User: The target is a bacterial nucleotidyltransferase domain-containing protein, possibly just one domain of it. Its site combines a helical face, neighboring loops and a short stretch of strand.

Target sequence: MYSGVRFREHGNDKGNPLMAQRNENVIKIVRQFLDEIQKSYKIELAFLYGSYAKGASNEWSDIDIAIVSPDFSDDLLKERLILTKLAIPIDDRIEPKPFNKESFNPNDPLVYEITQNGLPLI

Starting minibinder: MTNKELMEVLKAQLKALPPKFDLMMEQFDLVPADKRVEDDKESPAYKELRSKILKLESIIAPLEAKRRGIRKQMVPLQFRLEAEAAAAQ

Modelled complex:
């Protein structure tokens, strides 16, 4: 819920104002990227993870995005390269991590981290 | 060394790495996106595609690890610089 329009707080907020601006910009970037992917792929799940999910990010941080799709083949290195090519003209900090049904397995420590600490995007 | 000077050193180190985009785009033009190649994993076409993908990854993975290591230092340093700037106001 966007609430700052009616009453402006006088510089006492929870976070650095520069940090808040960066978080809003990153959400727009991530939405643009997911919209581009969805032109060609069905996305079942997507998560922002890593430093942005932990609130420990700034302009030098990678934007780590997990994407789960039934349309990804078992050649997940190839799929990551395809997604990286899509991401570069949008923002070259985007680090996409594709998963299919088989690879999005809770026994994988990365998948466990994403599901426990990640920010769901879909 | 000041935090500002250290950040400039780290920026220079980051800039000295080959651009990820250029390397990816050059190799990617040689790798087909046609998923039908994967229908027969014993085919010469699939084996060649897989070999090219692995070679490209072997080139970019060490660069990405080094870039990530440099950024891992830049992230907390940037927070310190922002705190210094806020304190000076």
């Amino acid at each position: 819920m966007y609430s700052g329009v009616r009453f402006r707080e006088h510089g006492n907020d929870k976070g650095n104002p520069l940090m808040a601006q960066r978080n809003e910009n990153v959400i727009k970037i991530v939405r643009q990227f997911l919209d581009e992917i969805q032109k060609s792929y069905k996305i079942e799940l997507a998560f922002l993870y890593g430093s942005y999910a932990k609130g420990a990010s700034n302009e030098w941080s990678d934007i780590d995005i997990a994407i789960v799709s039934p349309d990804f083949s078992d050649d997940l290195l190839k799929e990551r390269l395809i997604l990286t090519k899509l991401a570069i003209p949008i923002d070259d900090r985007i680090e996409p991590k594709p998963f299919n049904k088989e690879s999005f397995n809770p026994n994988d420590p990365l998948v466990y981290e994403i599901t426990q600490n990640g920010l769901p995007l879909i | 060394m000041t935090n500002k000077e250290l950040m400039e050193v780290l920026k220079a180190q980051l800039k000295a790495l080959p651009p990820k985009f250029d390397l990816m785009m050059e190799q990617f033009d040689l790798v087909p996106a046609d998923k039908r190649v994967e229908d027969d994993k014993e085919s010469p076409a699939y084996k060649e595609l897989r070999s090219k993908i692995l070679k490209l990854e072997s080139i970019i993975a060490p660069l990405e690890a080094k870039r990530r290591g440099i950024r891992k230092q830049m992230v907390p340093l940037q927070f310190r610089l922002e705190a210094e700037a806020a304190a000076a106001q």

How are swaps in the binder judged?

Reply: All structures and binding changes here come from a model's predictions, with nothing measured at the bench. Each design is built on and compared with the baseline, the best design so far.

User: What happens with R50E, L56M and E64N?

Reply: The design comes out far behind in the prediction. Binder R50 loses its salt bridge to target D75, and putting an acid near that acid is a plausible cost. M56 rests against target L81 as the leucine does, while N64 only grazes target R80 and E95.

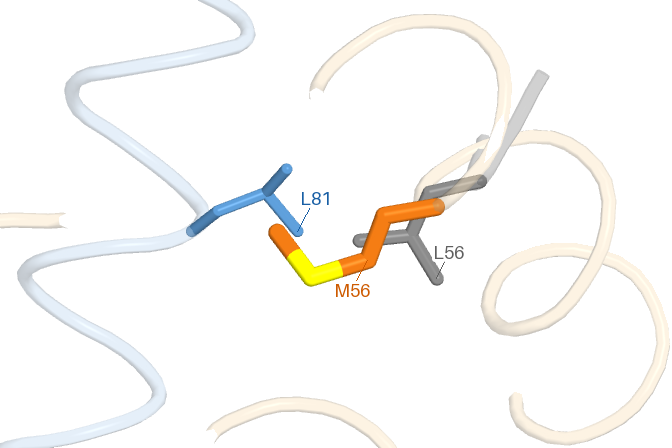
L56M beside target L81, with the old side chain gray, the new one orange and target residues blue. The close-ups each come from a single predicted structure, whose polar contacts are dashed; the text goes by what most predictions agree on, which may be fewer bonds.

User: And M25Q, E57I and E82H?

Reply: This set underperforms badly in silico, with no reliable placement of the binder. In the baseline, M25 lies against target K85, while E57 and E82 pair with target R80 and R22. Removing both acids together may be too costly.

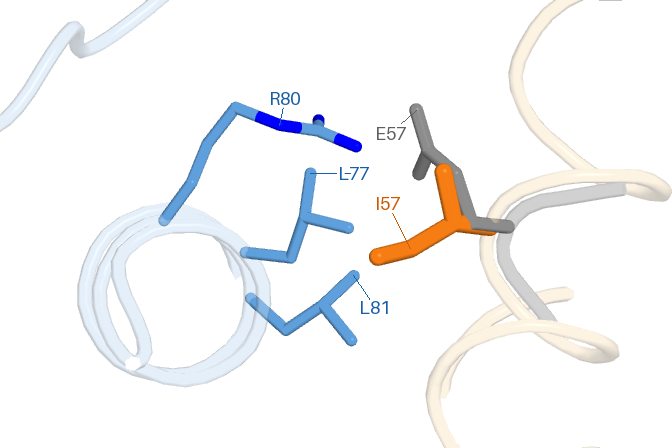
E57I overlaid on the earlier pose, with target L77, R80 and L81.

User: What about K35A, R50M and E57D?

Reply: They are computed to be very unfavorable, and the binding mode becomes uncertain. Methionine cannot keep the salt bridge to target D75, and aspartate has less reach toward target R80. Binder K35 has little contact to lose.

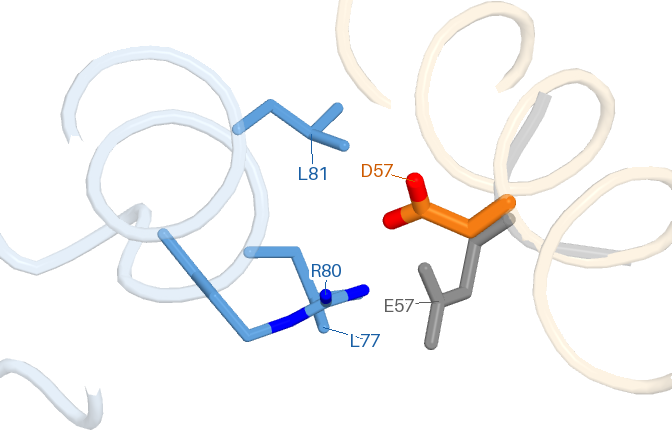
E57D overlaid on the earlier pose, near target L77, R80 and L81.

User: How do K11M, R50Y and E64K fare?

Reply: They fall far behind in the prediction. K64 turns a repulsion with target E95 into a salt bridge, but M11 lets go of target W60 and Y50 hardly reaches target D75. Those losses may outweigh the new pairing.

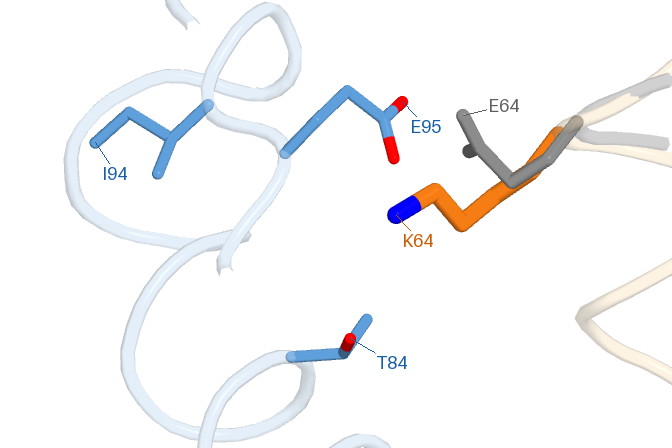
E64K with target T84, I94 and E95, the old binder overlaid on the new pose.

User: E38A with R68L?

Reply: The pair strongly underperforms in silico and cannot be placed with confidence. Binder E38 has no lasting target contact in this baseline, so suspicion falls on losing R68's salt bridge to target D62.

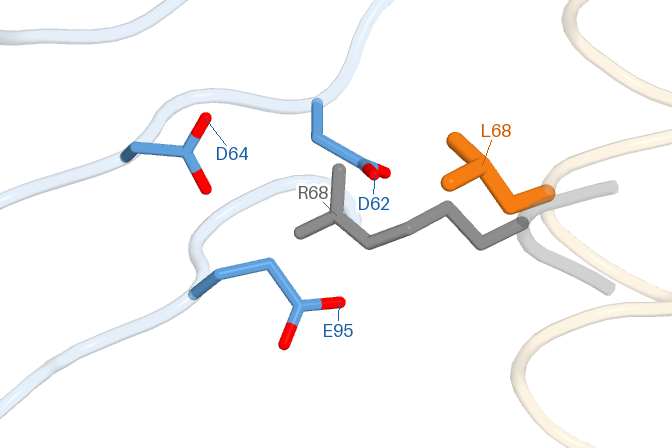
R68L near target D62, D64 and E95.

User: And R68L with Q78I?

Reply: This is also computed to be very unfavorable, again without a dependable pose. Isoleucine cannot replace Q78's side-chain hydrogen bonding at target W60. The shared R68L suggests that leucine suits this acidic patch poorly, though it is never tested alone.

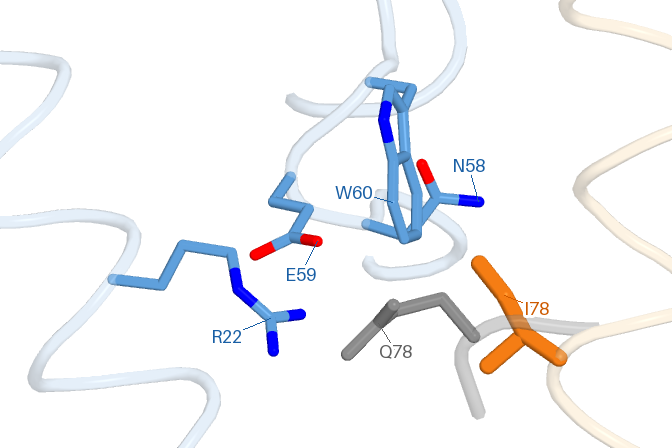
Q78I among target R22, N58, E59 and W60.

User: What do L14Y, E64Q and L77V do?

Reply: They come out ahead in the prediction, and all three enter the baseline. In the binder's first helix, Y14 keeps the packing against target W60 and adds a hydrogen bond to target D92. Q64 removes a negative charge beside target E95, which now pairs with binder R71. Position 77 stays out of steady contact. Either the added bond or the relieved repulsion could explain the gain.

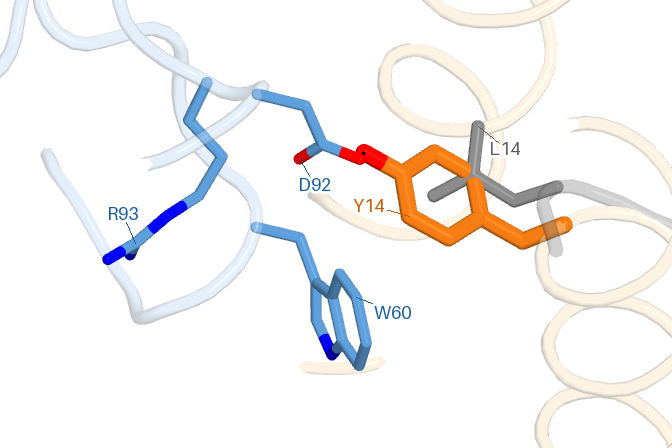
L14Y with target W60, D92 and R93, the old binder overlaid on the new pose.

User: How about F28W and R50K?

Reply: The design underperforms by a wide margin in silico, leaving no trustworthy pose. In the baseline, F28 has a backbone hydrogen bond with target K85, and R50 pairs with target D75. Tryptophan may be too bulky, or lysine may miss arginine's geometry despite sharing its charge.

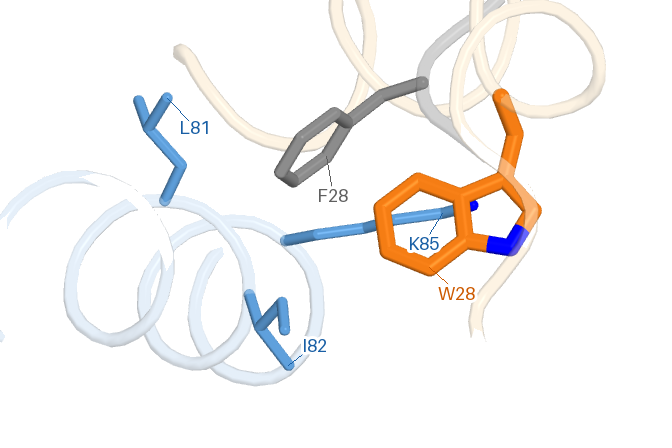
F28W overlaid on the earlier pose, with target L81, I82 and K85.

User: D34L and M74A?

Reply: This pair outperforms the baseline in silico and is carried forward. L34 settles against target K78, where the aspartate has no stable contact, and the small A74 still touches target W60. The binder shifts, bringing Q27 onto target L81 and F28 onto target T84 and I88. It gives up Y14's hydrogen bond and some packing by F21 and M25. A better fit along the target helix may be the benefit.

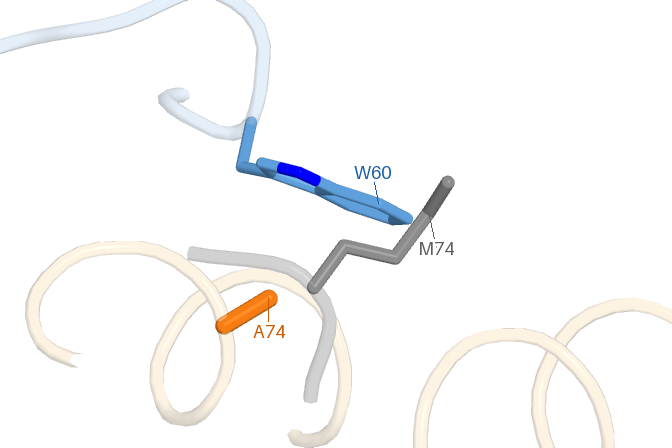
M74A beside target W60.

User: What about E57Q and Q78E?

Reply: They are computed to be unfavorable. Q57 loses the salt bridge to target R80. E78 still lies against target N58 and W60, but brings a negative charge near target E59. Either change could contribute.

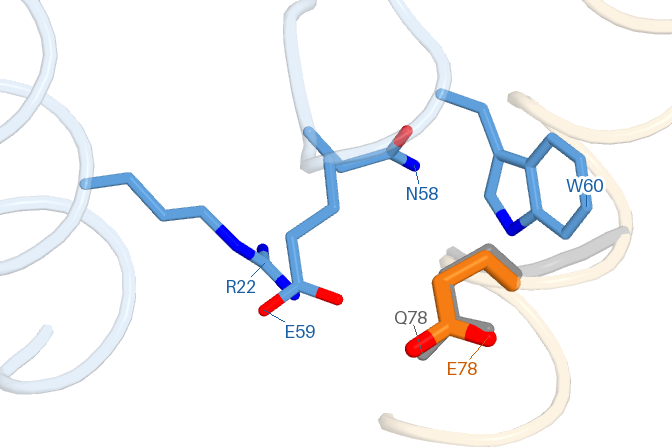
Q78E among target R22, N58, E59 and W60.

User: And E57D, A74G and V75A?

Reply: That design lands far behind in the prediction. D57 keeps the bridge to target R80, which points toward the other swaps. G74 scarcely meets target W60, and A75 retains a backbone hydrogen bond to target N58 but loses valine's packing against target W60 and S61. Glycine may also loosen the helix.

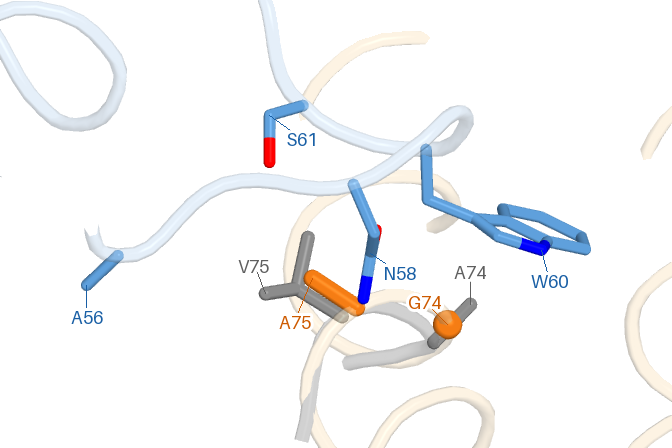
V75A and A74G with target A56, N58, W60 and S61.

User: What comes of F21Y and E57F?

Reply: The prediction is about level, so the baseline stays. F57 trades the bridge to target R80 for packing against target L77 and L81, and Y21 sits more fully on target I88. Binder Y14 and K20 also gain contacts. New packing can apparently make up for that salt bridge.

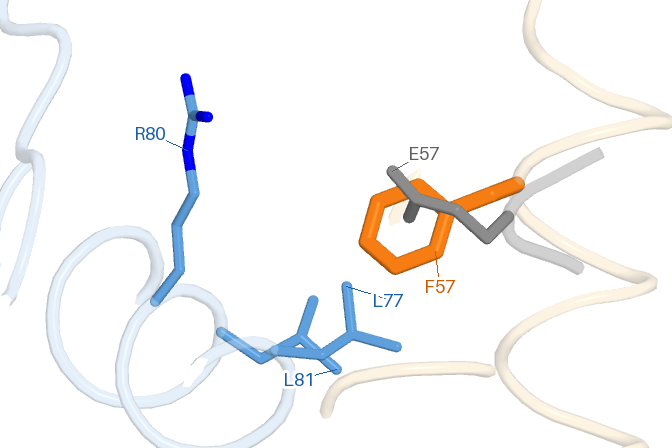
E57F with target L77, R80 and L81.

User: F28W, E38Q and Y46R?

Reply: These are computed to be highly unfavorable, with no convincing placement. Baseline F28 nestles among target L81, T84, K85 and I88, where a larger ring may not fit. However, Q38 also removes the charge that now pairs with target K78, and R46 replaces a tyrosine near target D75, so the cause stays open.

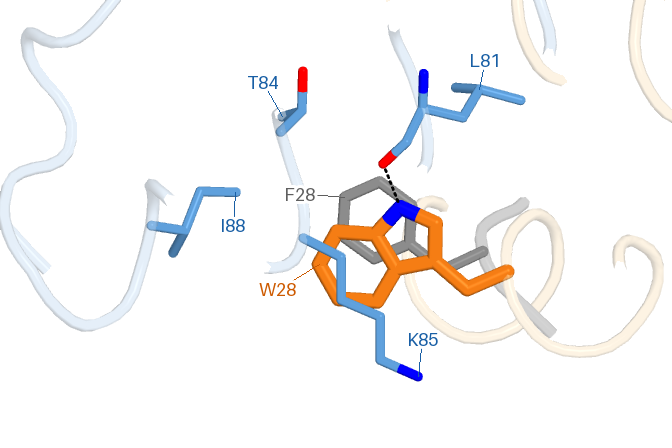
F28W among target L81, T84, K85 and I88.

User: How do Q64N and E82R compare?

Reply: They roughly tie with the baseline in silico and are not kept. Binder E82 pairs with target R22 but sits near target E59. R82 pairs with that acid instead and leans on target H10, plausibly an even trade. Neither amide at position 64 holds a target contact.

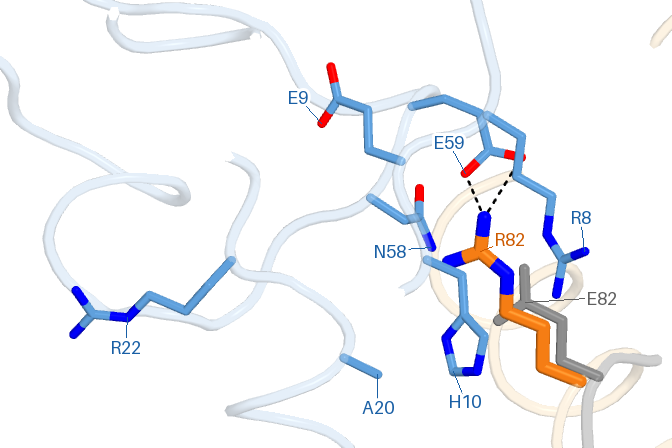
E82R with target residues including H10, R22, N58 and E59.

User: What about L34D and F79Y?

Reply: They come out far behind in the prediction. Restoring D34 removes the packing against target K78. Y79 hydrogen-bonds to the backbone of target S57 but loses phenylalanine's packing against target G11, A56 and S57. The binder shifts, regaining Y14's bond to target D92 while Q27 and F28 lose contacts on the target helix. Both swaps add polarity where nonpolar packing may serve better.

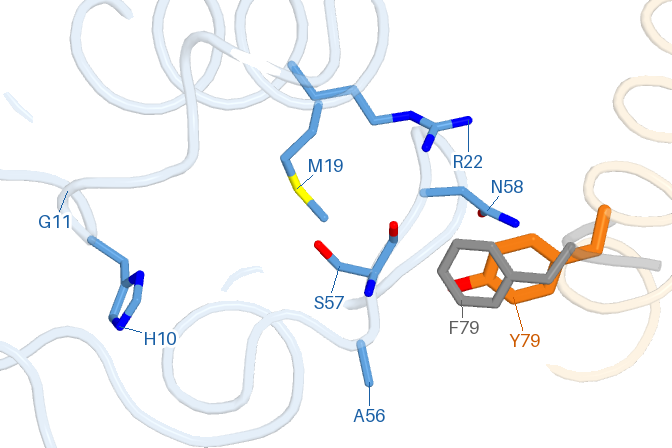
F79Y with target residues including G11, A56, S57 and N58.

User: And M25K with K52Q?

Reply: The design outperforms in silico and becomes the baseline. Neither new side chain holds a target contact, so their own contacts do not explain it. Elsewhere, binder Y14 gains packing against target W60, and K20 meets target I88 and the backbone of target D92, suggesting an indirect effect.

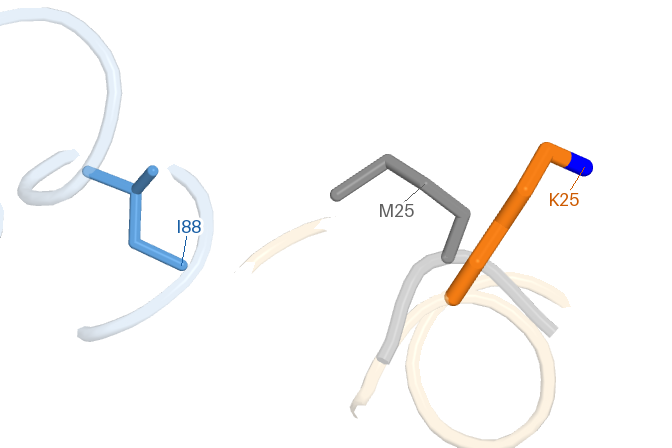
M25K near target I88.

User: What do F21L and R71N do?

Reply: They are computed to be unfavorable. L21 still rests on target I88. Baseline R71 hydrogen-bonds to the backbone of target E59, W60 and S61 and pairs with target D62, whereas the shorter, neutral N71 holds only W60 of these. The pose moves and binder R68 bridges to target D62 and D64, apparently without making up the loss.

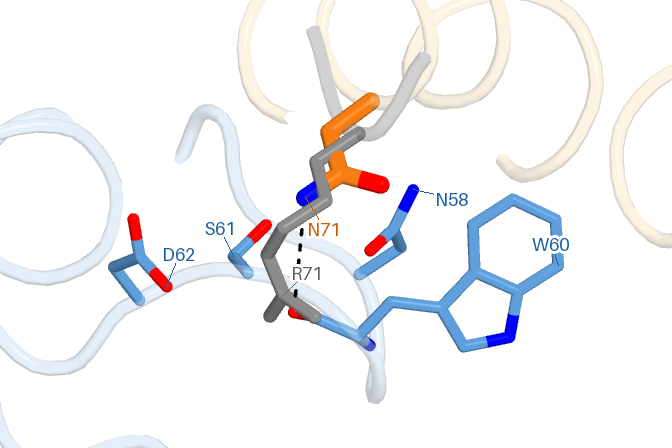
R71N with target N58, W60, S61 and D62, the old binder overlaid on the new pose.

User: Which design is best overall?

Reply: The one carrying L14Y, M25K, D34L, K52Q, E64Q, M74A and L77V. It comes out far ahead of the start in the prediction, with a confidently modelled interface.

Its sequence: MTNKELMEVLKAQYKALPPKFDLMKEQFDLVPALKRVEDDKESPAYKELRSQILKLESIIAPLQAKRRGIRKQAVPVQFRLEAEAAAAQ

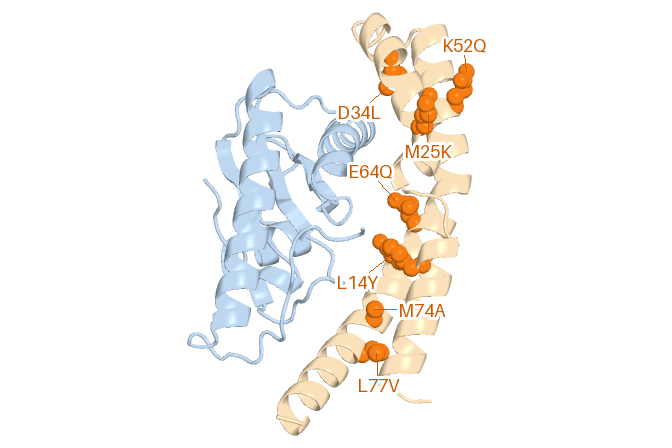
The final complex, with the target pale blue, the binder pale orange and side chains changed from the start as orange spheres.

User: What does this target want from a binder?

Reply: The predictions favor covering two patches, though the swaps come in groups, so each position's role is an inference.

At the target loop from A56 to D62, they favor surrounding target W60 with binder K11, Y14, A74, V75 and a neutral Q78, with F79 packed alongside. Binder R71 supplies a long, positive side chain that reaches both the loop's backbone and target D62.

Along the target helix, they favor nonpolar packing from binder F21, F28, V31, L34 and I53, edged by R50 pairing with target D75. Near target E95, they favor binder K20 and a neutral amide at 64. There seems to be latitude at binder 57, for glutamate or phenylalanine, and at 82, for either charge.

The predictions disfavor designs that replace binder R50, R68 or R71, enlarge F28 to tryptophan, trim positions 74 and 75 to glycine and alanine, put an acid at 34 or 78, or add a hydroxyl to F79.